Q: What is the starting design, and how does it sit on its target?

The target, a bacterial DUF192 domain-containing protein: MVLEPEGAPPVEVRVEVADTPAARQRGLMFRRHMPRDAGMLFIFPRAEPRSFWMRNTFLALDILFIGADRRVVGVVEHASPLTDDSRAVEADSQYVLEVHAGFARTHSLSTGTPVRFTGLPEE

The starting antibody Fv: VH: QVQLKESGPGLVAPSQSLSITCTVSGFSLTDYAVNWIRQPPGKGLEWLGMIFDPEIISYNSALKSRLSITKDNSKSQVFLKMNSLQTDDTARYYCARLRGPSVADRDFAYWGQGTLVTVSA VL: DIQMTQTTSSLSASLGDRVTISCRASHDIIKFLNWYQQKPDGTLKLLIYYASRLHSGVPSRFSGSGSGTDYSLTISNLEQEDVATYFCQQGFSRTVTFGGGTKLEIK

A: Structures and outcomes here are all computed, so every statement about binding is a prediction. Numbering is sequential along each chain; H: and L: mark the antibody's heavy and light chains, and unprefixed residues are the target's.

CDR-H2 lies against the helix bearing P21, Q25 and R26 and hydrogen-bonds to R55. CDR-H3 reaches P21, Q25, W53 and E48. The light chain covers loops around P49, S86 and A88, with salt bridges to D84, E90 and D92. Each trial is compared with the parent, the best design so far.

Q: Is H:E55→D likely to gain or lose affinity?

A: Likely neither. The shorter acid in CDR-H2 still forms the salt bridge with R26, so the parent stays.

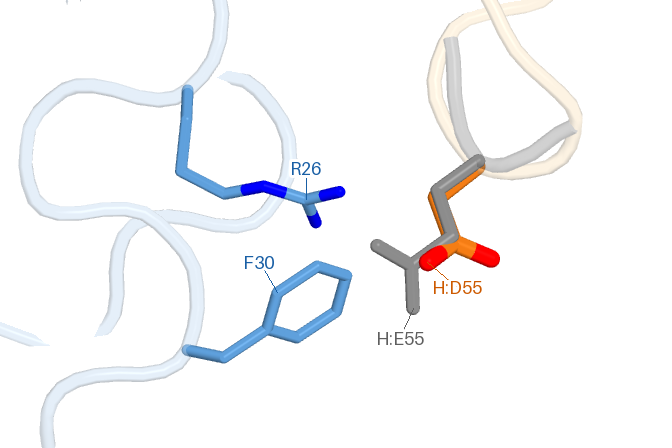
H:E55→D near R26 and F30, with the old side chain gray, the new one orange and target residues blue. Dashes in these pictures mark polar contacts in a single prediction; the discussion ignores those that don't recur across predictions.

Q: What do H:S58→P, L:F32→Q and L:Y50→R together do to affinity?

A: They are predicted to lower it sharply, and are dropped. In the parent, H:S58 hydrogen-bonds to R55, L:F32 rests against P49, R50, S51 and A88, and L:Y50 against P49. The variant cannot be placed reliably, so its contacts are unknown and no single edit can be blamed.

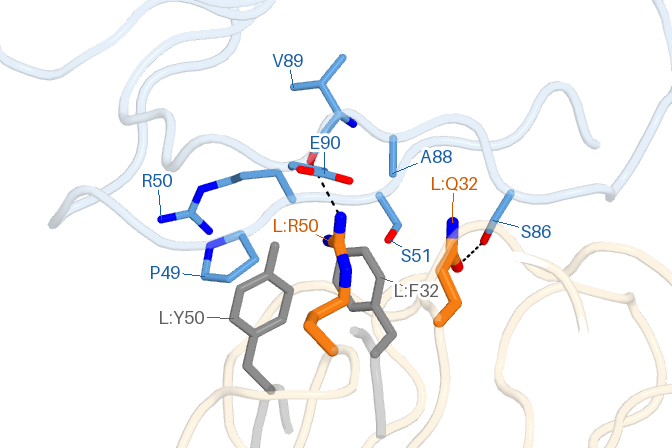
L:F32→Q and L:Y50→R near P49, R50, S51 and A88.

Q: Sort H:I57→S: stronger binder, weaker binder or no change?

A: No change is predicted, and the parent stands. This CDR-H2 residue bonds to R55 through its backbone, which serine also does. Neighboring H:S58 loses its own bond to R55, at no apparent cost.

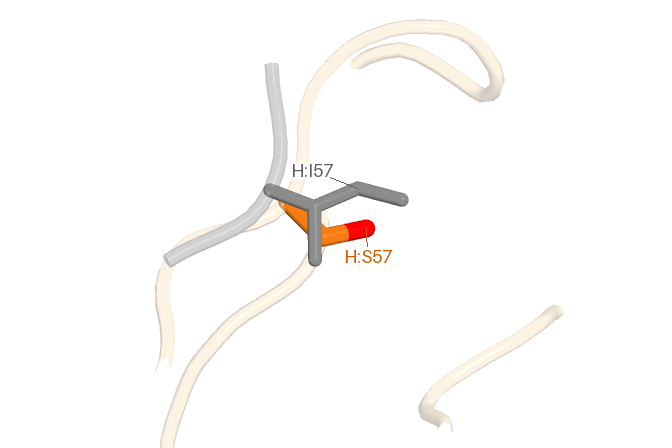
The site of H:I57→S, with no target residue near enough to draw.

Q: Give me a call on H:I56→V: keep, cut or indifferent?

A: Indifferent; modeled binding is flat, so isoleucine stays. The smaller valine trades packing against Q25 for packing against M29, apparently an even exchange.

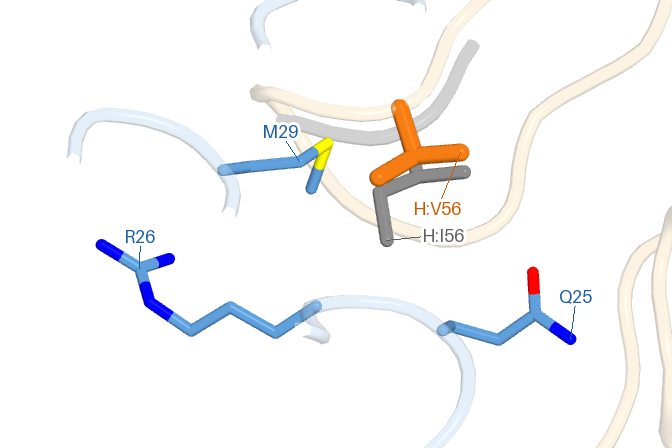
H:I56→V near Q25, R26 and M29.

Q: Does the L:Y50→V variant lose affinity?

A: Yes, a large loss is predicted, and it is discarded. In CDR-L2, the tyrosine lies against P49. Valine may be too short to reach, though the model finds no dependable pose to show it.

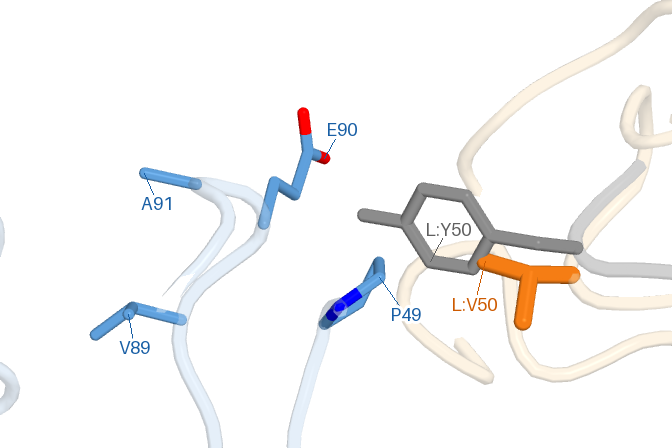
L:Y50→V near P49, V89, E90 and A91.

Q: Is a variant with H:F52→Y, H:A104→R and L:T95→P likely to gain or lose affinity?

A: Likely to gain a great deal, and it becomes the parent. In CDR-H3, alanine only grazed S51 and W53, whereas arginine lies along S51, F52 and W53 and hydrogen-bonds to the R24 backbone. H:Y52 keeps Q25 but leaves P21 and A22, and position L:95 has no lasting target contact either way. Elsewhere, H:E55 picks up F30 and N56, and H:D105 no longer crowds the like-charged E48. This trial alone cannot divide the credit.

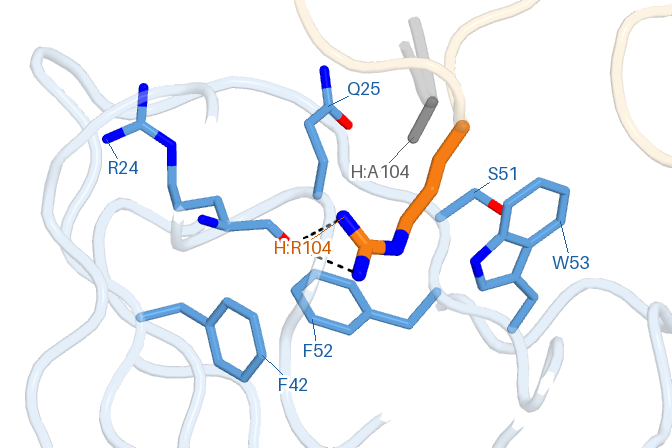
H:A104→R near R24, S51, F52 and W53.

Q: What does the reversal H:R104→A do to affinity?

A: It lowers predicted affinity greatly, so arginine is retained. Alanine loses the bond to R24 and the packing on F52 and W53, and only brushes S51. H:I56 and H:V103 also let go of W53. This isolates the arginine as important, probably because it is long enough to fill the space and polar at its tip.

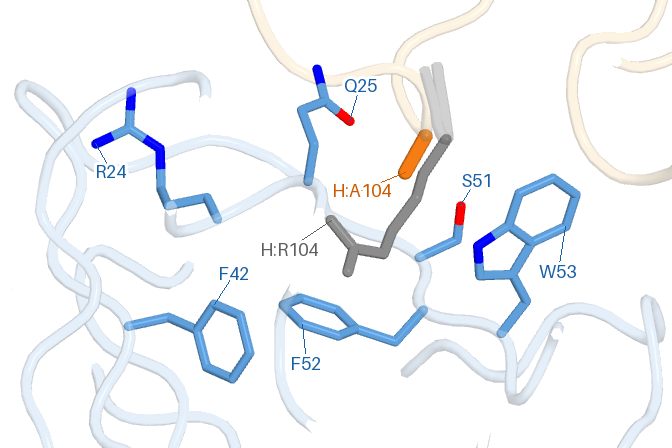
H:R104→A near R24, S51, F52 and W53.

Q: Sort H:S58→T, L:I30→F and L:F32→G, taken together: stronger, weaker or unchanged?

A: Much weaker by prediction, and none carries forward. Threonine preserves the bond to R55. In CDR-L1, L:F30 meets R87 where isoleucine met A88 and V89, and glycine gives up the ring's hold on P49, S51 and A88. CDR-H3 gains hydrogen bonds while CDR-H2 loses contacts. The missing ring is a plausible cause, but is not tested alone.

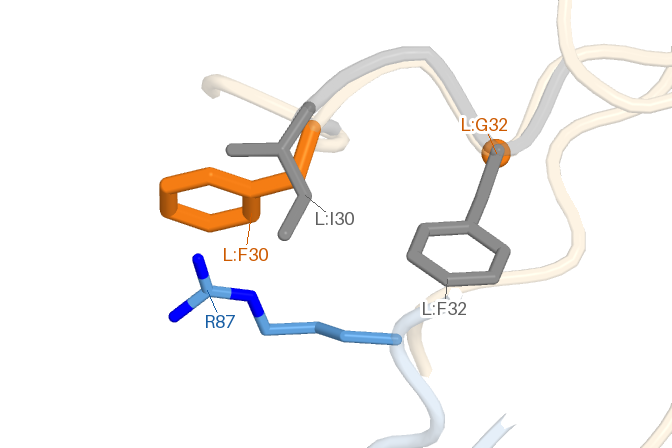
L:I30→F and L:F32→G near R87, with the old binder laid onto the new pose.

Q: Your call on L:S93→G: keep, cut or indifferent?

A: Keep; predicted binding improves, making this the parent. The CDR-L3 serine hardly reached S86, and glycine has no stable contact, but L:R94 next door now packs against D84. Glycine's backbone freedom may let the loop settle closer.

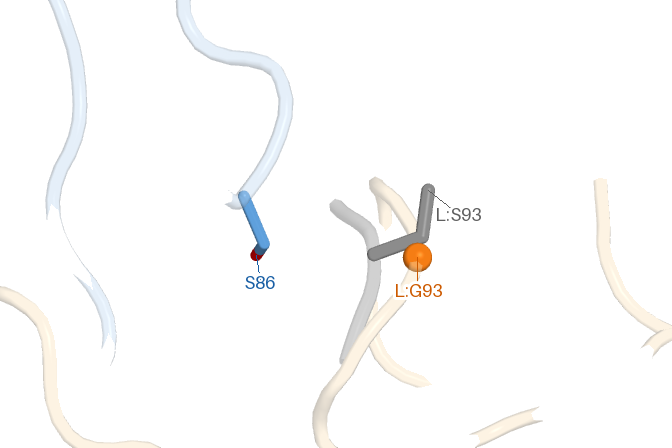
L:S93→G near S86.

Q: Does the H:L98→P variant lose affinity?

A: Yes, it is expected to, so leucine stays. Neither residue holds the target from this spot at the base of CDR-H3, yet H:R104 loses its bond to R24. Proline's constrained backbone may distort the loop.

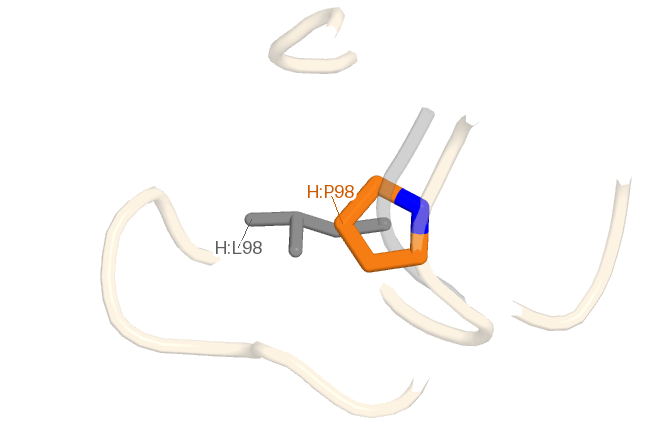
The site of H:L98→P, with no target residue in drawing range.

Q: Is H:S102→W likely to gain or lose affinity?

A: Likely to gain, and it is the new parent. Serine only skimmed Q25. Tryptophan nestles against R24, Q25, F44 and F52 and hydrogen-bonds to the S51 backbone, suggesting that it fills an underused, partly aromatic hollow. Nearby, H:R104 leaves R24 and F52 and bonds to S51 and S86. The gain comes despite H:D105 sitting near E48 again.

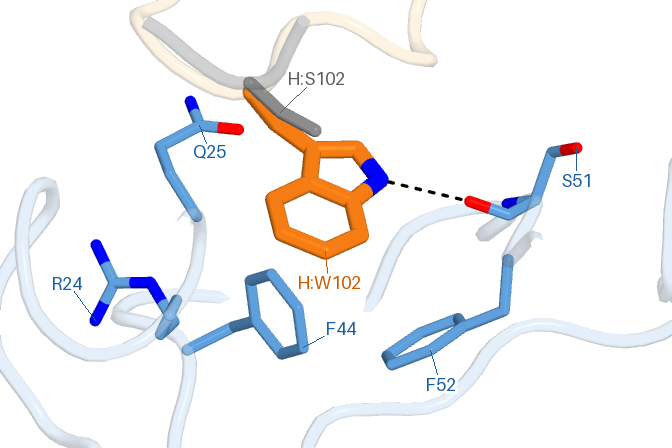
H:S102→W near R24, Q25, F44, S51 and F52.

Q: What does L:Y50→R alone do to affinity?

A: Nothing meaningful is predicted, so tyrosine remains. Arginine also lies against P49. Set beside valine, this suggests that reach matters more than a ring, although the parents differ. That difference also means it cannot be cleared of a part in the earlier triple edit's loss.

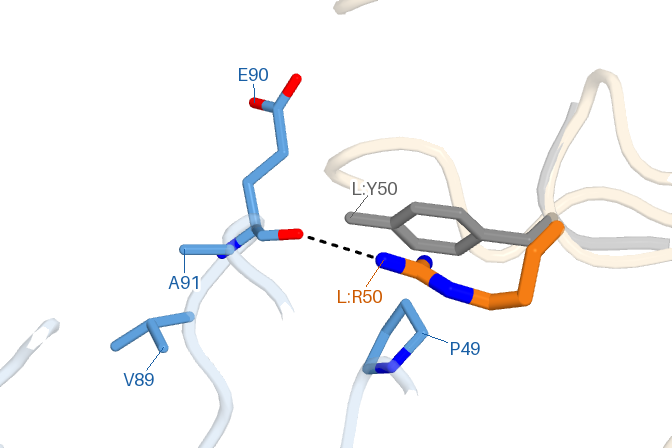
L:Y50→R near P49, V89, E90 and A91.

Q: Which bin for H:E55→H: stronger, weaker or no change?

A: No change in expected binding, and the parent is kept. Histidine gives up the salt bridge with R26 but still packs on F30 and bonds to N56 through its backbone. The charge pair therefore seems dispensable here.

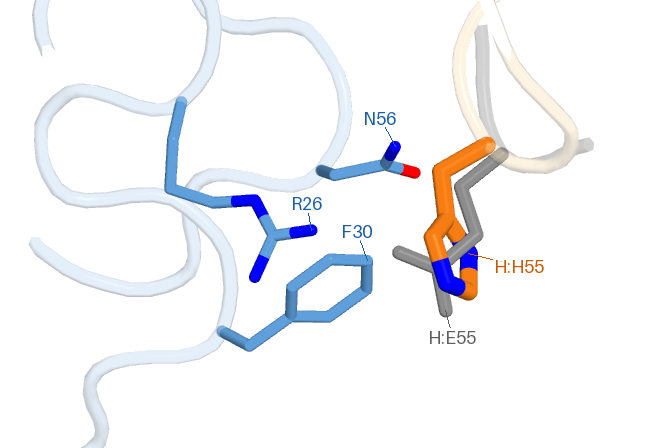
H:E55→H near R26, F30 and N56.

Q: And H:R104→Y: keep, cut or indifferent?

A: Cut; predicted binding worsens. Tyrosine packs on S51, F52, W53 and S86 and bonds to the backbones of D84 and S86, but the hydrogen bond to S51 disappears, as does L:R94's salt bridge with D84. Those losses may outweigh the extra packing, so bulk alone does not seem to replace arginine.

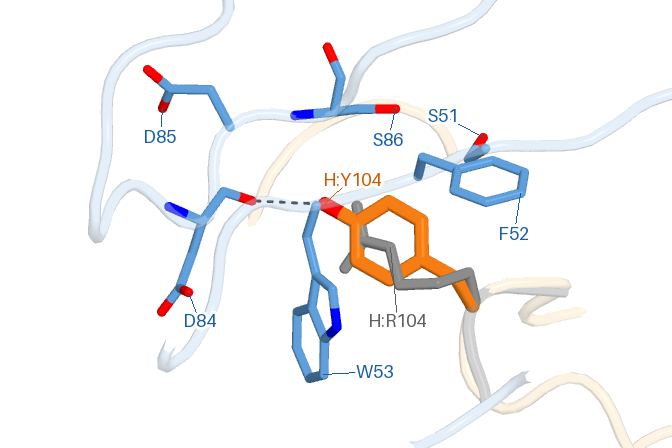
H:R104→Y near S51, F52, W53, D84 and S86.

Q: Which design comes out best?

A: The one carrying H:F52→Y, H:S102→W, H:A104→R, L:S93→G and L:T95→P. It has a confidently modeled interface and is predicted to bind far better than the start.

Its sequence: VH: QVQLKESGPGLVAPSQSLSITCTVSGFSLTDYAVNWIRQPPGKGLEWLGMIYDPEIISYNSALKSRLSITKDNSKSQVFLKMNSLQTDDTARYYCARLRGPWVRDRDFAYWGQGTLVTVSA VL: DIQMTQTTSSLSASLGDRVTISCRASHDIIKFLNWYQQKPDGTLKLLIYYASRLHSGVPSRFSGSGSGTDYSLTISNLEQEDVATYFCQQGFGRPVTFGGGTKLEIK

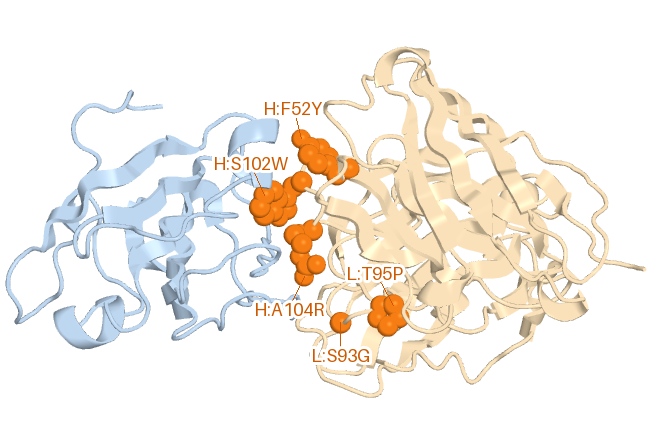
The whole final complex, target pale blue and binder pale orange, with side chains that differ from the start as orange spheres.

Q: What does this target want from a binder?

A: The predictions favor a CDR-H3 that fills the space between the target's helix and the loop bearing S51, F52 and W53. That means a large aromatic at H:102, reaching F44 and F52, and arginine at H:104, packing on W53 while bonding to S51 and S86.

On the light chain they favor a long side chain at L:50 against P49, and glycine at L:93 beside the L:R94 salt bridge with D84. The L:F32 ring is probably worth keeping, though it is only ever changed alongside other edits. H:Y52 and L:P95 have no separately demonstrated benefit.

CDR-H2 tolerates the single edits tried at H:55, H:56 and H:57, without predicted gain. The changes to avoid are alanine or tyrosine at H:104, valine at L:50 and proline at H:98.